The surface this nanobody covered was mostly loops, bordered by a few strands, with charged and polar side chains mixed among hydrophobic ones. It belonged to a Cupin 2 conserved barrel domain protein from Synergistales, of which the sequence here may be a single domain. All structures and binding effects were computed from models, not measured.

Target: MIRKFHDMTPVRRENLQGGDGGSWNRYAIAPHDDLDGSHFRMIGTIRLDPGASVGEHEHLTNEELYVIMEGEGLYTEDGVEHKVSPGDMLVLQRGHSHSIRNVGKGHLTFLAVIVD

Starting nanobody: EVQLVESGGGLVQPGGSLTLSCAASGFTFSDFDFAWYRQAPGKKRELVAGINTRGRIGYMDSVKGRFTISRDNAKNSVYLQMNSLRAEDTAVYYCAAARNDLVDNLLYWGQGTLVTVSS

Numbering runs sequentially along each chain, not by an antibody scheme. At the start, binder D33 in CDR1 formed a salt bridge with target R41 and a hydrogen bond to T61, while CDR2 reached target G37, S38, H39 and D116. CDR3 ran past target Q17, and binder Y37, A98, L107 and W109 gathered around target L60. Each design was made from, and compared with, the best one so far, called the incumbent.

L102S, in CDR3, left predicted binding about the same. Leucine had rested against target Y27 and M42, whereas serine hydrogen-bonded to Y27. The polar contact may have made up for the lost packing, and the starting sequence stayed the incumbent.

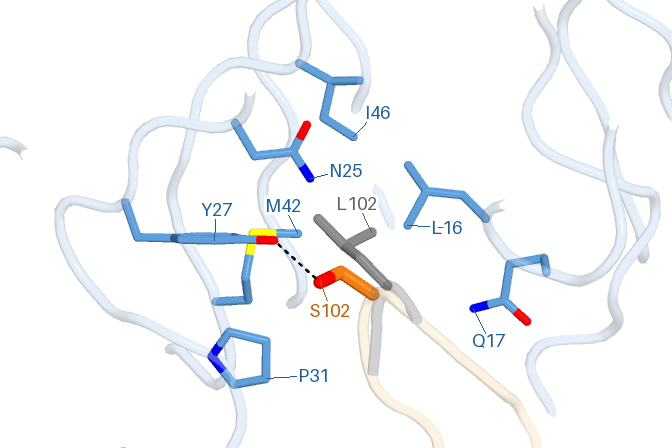
L102S near target Y27 and M42, with the old side chain gray, the new one orange and target residues blue. Each close-up shows one of several predicted models, with close polar atoms joined by dashes; some don't hold up in repeat predictions, and the text doesn't count them.

With L102I, the modelled interface again held level. Isoleucine kept the contacts with target Y27 and M42, reached I46 and made a backbone hydrogen bond to Q17, while binder N105 lost its packing against target H57. Position 102 seemed tolerant of quite different side chains, and leucine was kept.

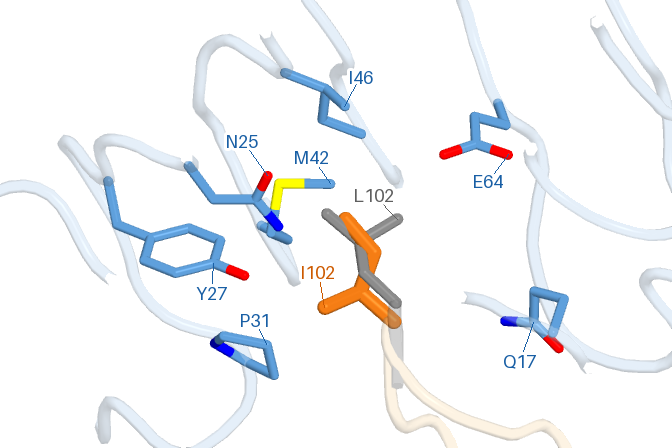
L102I beside target Q17, Y27, M42 and I46.

D101P, also in CDR3, was expected neither to help nor to hurt. Proline gave up aspartate's hydrogen bond to target H32 but retained the backbone bond to Q17. Elsewhere, binder A35 and L47 gained packing while N105 lost contacts, apparently an even trade. The edit was not carried forward.

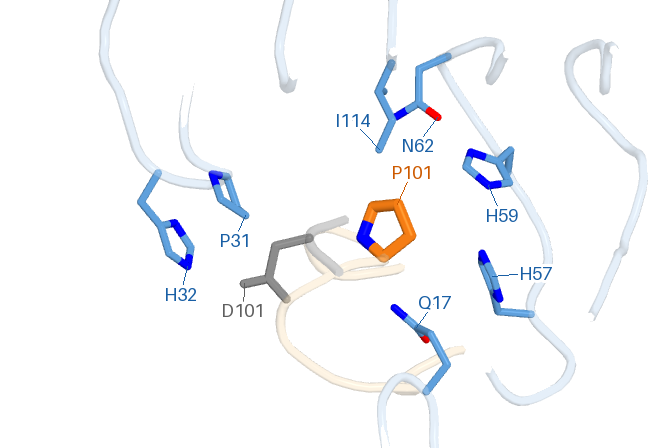
D101P with target Q17, P31 and H32.

D33H in CDR1 and N52F in CDR2, made together, were predicted to diminish binding. Aspartate had engaged target R41 and T61, and asparagine had hydrogen-bonded to target D116. The variant could not be placed reliably, so its contacts were unknown. Replacing small polar partners with rings plausibly disrupted this patch, but neither edit could be blamed alone, and both were dropped.

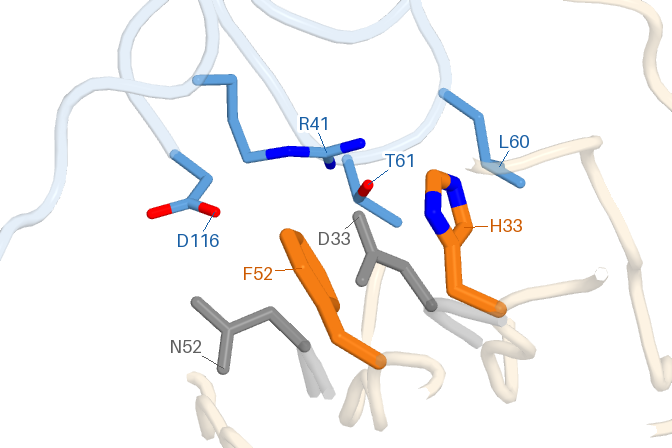
D33H and N52F near target R41, T61 and D116.

The CDR3 charge reversal D104R made little difference to expected affinity. Arginine, like aspartate, only grazed target Q17, and framework contacts around target E58 and L60 were reshuffled without net benefit. The sign of the charge here seemed unimportant, and the incumbent stood.

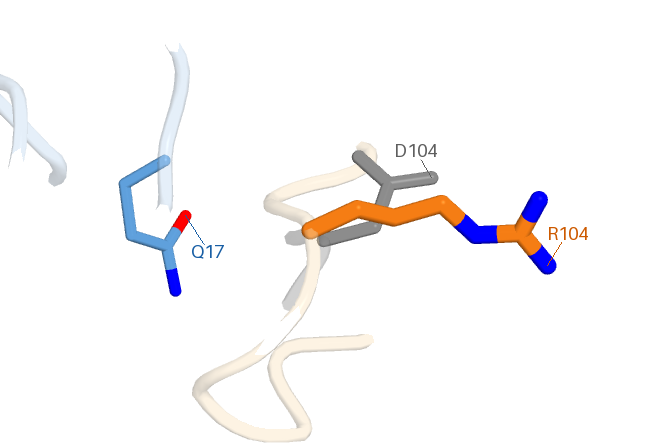
D104R next to target Q17.

With D104M, the modelled interface improved. Methionine lay against target Q17, which aspartate had hardly reached. A flexible, uncharged side chain can cover the methylene groups of a glutamine, which may explain the gain. The design became the incumbent despite losing binder R54's salt bridge to target D116 and binder N105's packing against target H57.

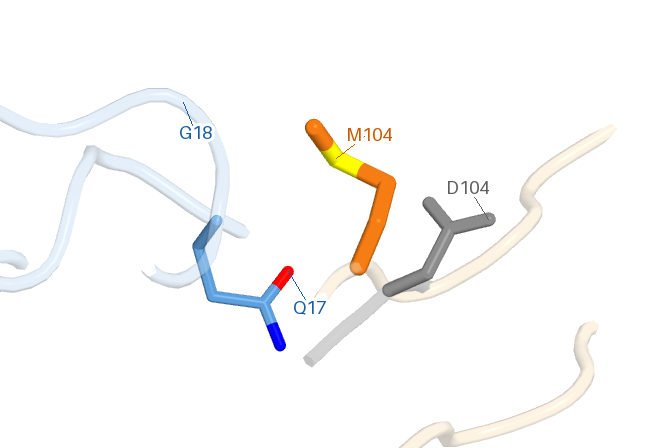
D104M beside target Q17 and G18.

A96L, at the base of CDR3, was expected to reduce affinity and was discarded. Alanine had sat at the very edge of contact with target L60, and the leucine variant gave no dependable binding geometry. There may have been too little room for a larger side chain, though no new contacts were available to confirm that.

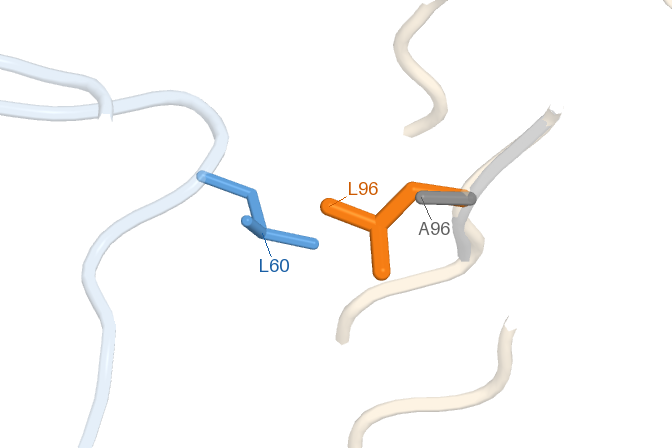
A96L laid onto the earlier design's pose, near target L60.

The pairing of G58H in CDR2 with D101G in CDR3 was predicted to boost binding. Histidine settled against target R94, where glycine had made no lasting contact. Position 101 stayed peripheral, brushing target P31 and H32 instead of Q17. Binder A35, L47 and V103 also gained packing against target L60, G95 and L16, respectively. The added ring, a more flexible CDR3 or both could have been responsible, and the two edits entered the incumbent together.

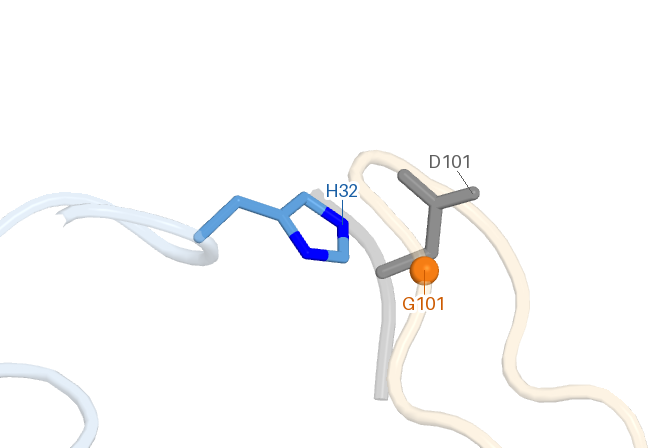
D101G near target H32.

R56S, in CDR2, left the modelled interface about as good as before. Arginine had hydrogen-bonded to target H39 and leaned against it, while serine found no consistent partner. Those contacts apparently added little, perhaps because holding a long, exposed side chain still has its own cost. Arginine was retained.

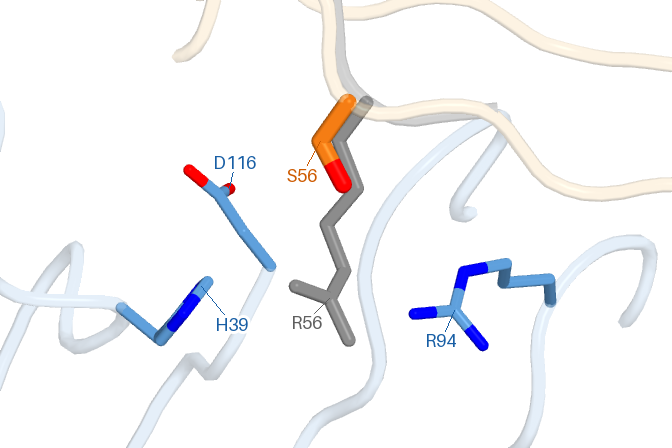
R56S with target H39, R94 and D116.

Predicted binding was essentially unchanged by G101K. Glycine had skimmed target P31 and H32, and lysine merely skimmed Q17. Among other shifts, binder D33 lost its salt bridge to target R41 while binder R56 gained one to target D116, possibly in compensation. The incumbent kept its glycine.

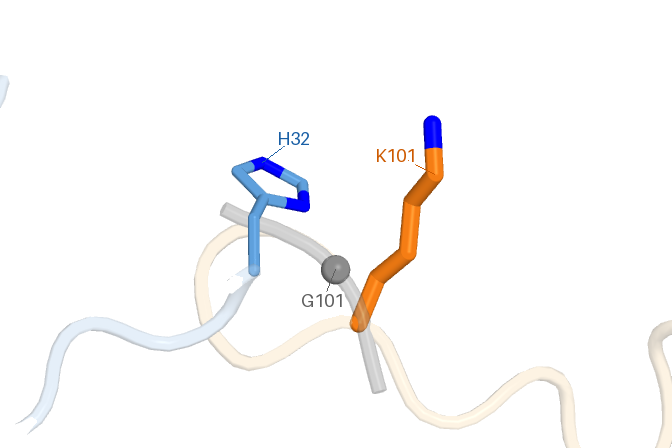
G101K near target H32.

A97L, in CDR3, made the modelled interface deteriorate sharply. Neither side chain had more than a glancing contact with target L60, but the nanobody shifted on the target. Binder D33 lost its salt bridge to target R41, and binder V103 and N105 lost hydrogen bonds to target Q17. The damage was probably indirect, with extra bulk at the loop's base changing how CDR3 was presented. Alanine stayed.

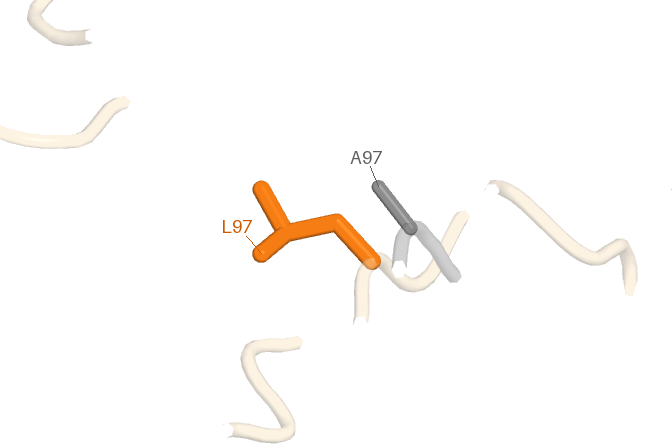
A97L, with no target residue close enough to be drawn.

D33Y was expected to reduce affinity greatly and was rejected. It removed the CDR1 carboxylate that paired with target R41, from a residue that also hydrogen-bonded to and rested against T61. No trustworthy placement emerged for the variant. As in the earlier design containing D33H, a ring seemed a poor substitute for a short acid facing an arginine, and this time position 33 was tested alone.

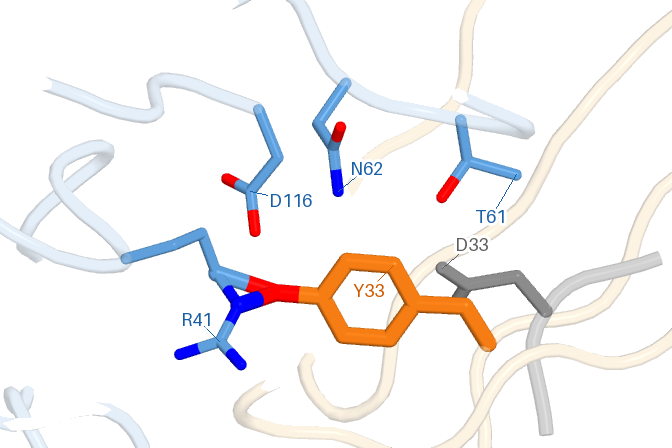
D33Y among target R41, T61, N62 and D116.

The CDR2 edit R54M had no appreciable effect on predicted binding. Arginine had hydrogen-bonded to the backbone of target S38, whereas methionine made no persistent contact. As at position 56, a plausible-looking bond appeared dispensable, perhaps because water could satisfy the same groups. The incumbent was unchanged.

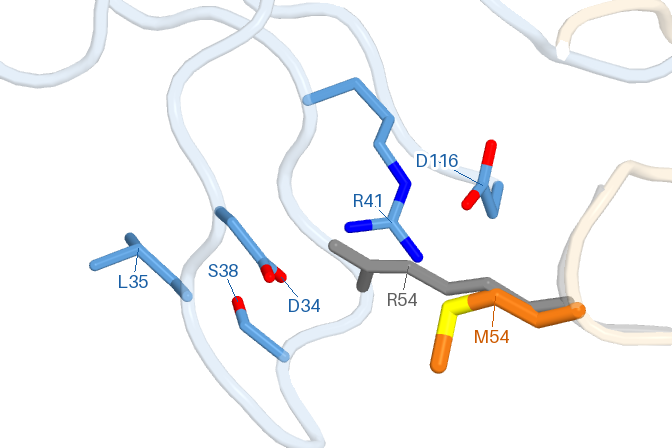
R54M near target S38, R41 and D116.

N100L, in CDR3, was expected to enhance affinity. The backbone hydrogen bond to target H32 survived, and leucine added packing against target R41 and I114. Isoleucine and the aliphatic stem of arginine offer a nonpolar surface that likely suited leucine better than an amide. This design took over as the incumbent.

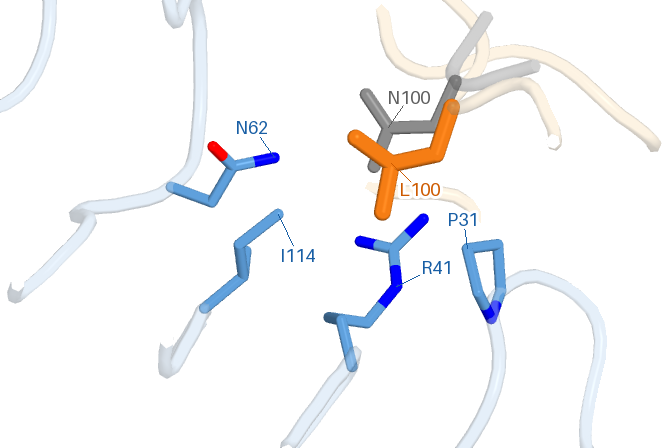
N100L beside target P31, R41, N62 and I114.

With A98Q in CDR3, expected affinity stayed where it was. Glutamine preserved the packing against target L60 and added hydrogen bonds to the backbone of E58 and L60, while binder A96 also came against L60. Burying an amide means stripping away its water, so the new bonds may only have repaid that cost. The edit was not kept.

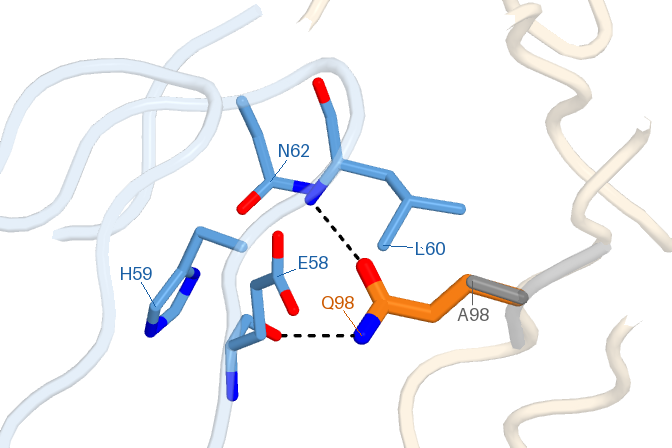
A98Q with target E58, H59, L60 and N62.

N105G, further along CDR3, was predicted to diminish binding and was set aside. Glycine kept the backbone hydrogen bond to target Q17 but lost asparagine's side-chain bond and packing there, and binder L100 came away from target I114. Removing the side chain probably cost both a direct grip and some order in the loop.

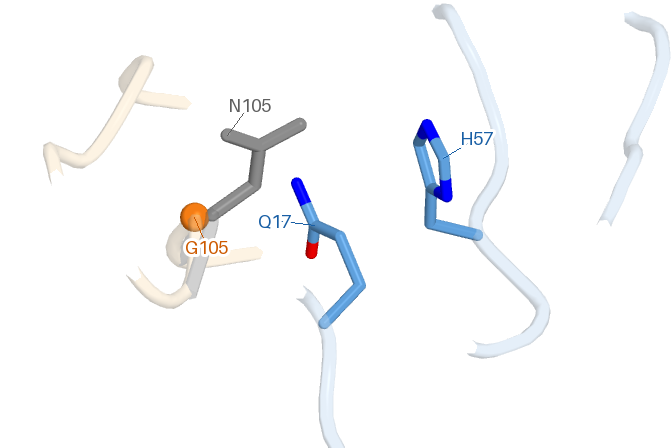
N105G near target Q17 and H57.

The modelled interface improved with G50L in CDR2. Glycine had scarcely reached target T61, while leucine fitted against both T61 and R94, seemingly filling vacant space. Binder Y37 exchanged its hydrogen bond to target E58 for bonds to the backbone of L60 and G95, and binder R54 gained one to the backbone of target F40. Although binder A35 and L47 gave up some packing, the edit was kept.

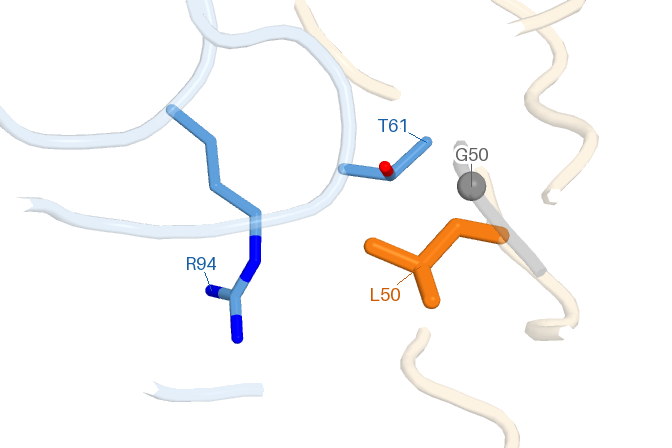
G50L beside target T61 and R94.

That design was the best overall. It carried G50L, G58H, N100L, D101G and D104M, had a confidently modelled interface, and was predicted to bind far better than the starting nanobody.

Its sequence: EVQLVESGGGLVQPGGSLTLSCAASGFTFSDFDFAWYRQAPGKKRELVALINTRGRIHYMDSVKGRFTISRDNAKNSVYLQMNSLRAEDTAVYYCAAARLGLVMNLLYWGQGTLVTVSS

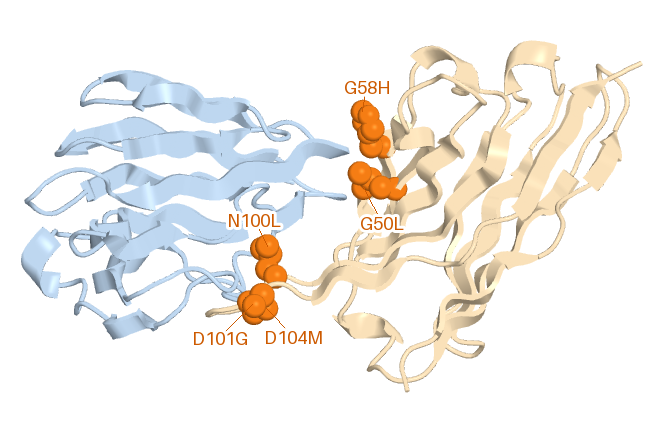
The whole final complex, with the target pale blue, the binder pale orange and side chains that differ from the start as orange spheres.

For this target, the predictions favored a few polar anchors with nonpolar packing added around them. A short acid at binder position 33 suited target R41 and T61. Target Q17 was held by the backbone of binder V103 and by N105, where asparagine did better than glycine. Binder Y37, L107 and W109 enclosed target L60, although none of them was edited to test its importance.

The favored packing came from leucine at 50 against target T61 and R94, leucine at 100 against target R41 and I114, and methionine at 104 against target Q17. Most of those partners were polar or charged, a reminder that such residues also offer carbon surface to cover. Histidine at 58 and glycine at 101 were supported only as a pair, and neither was among the final interface's steady contacts. Binder positions 54, 56, 98 and 102 tolerated the substitutions tried, as did 101, and extra hydrogen bonds were no guarantee of a predicted gain.

The predictions argued against an aromatic ring in place of D33, against removing the side chain of N105, and against leucine-sized bulk at 96 or 97. They favored keeping alanines at that base of CDR3 and placing hydrophobic side chains where they could lie directly against the target.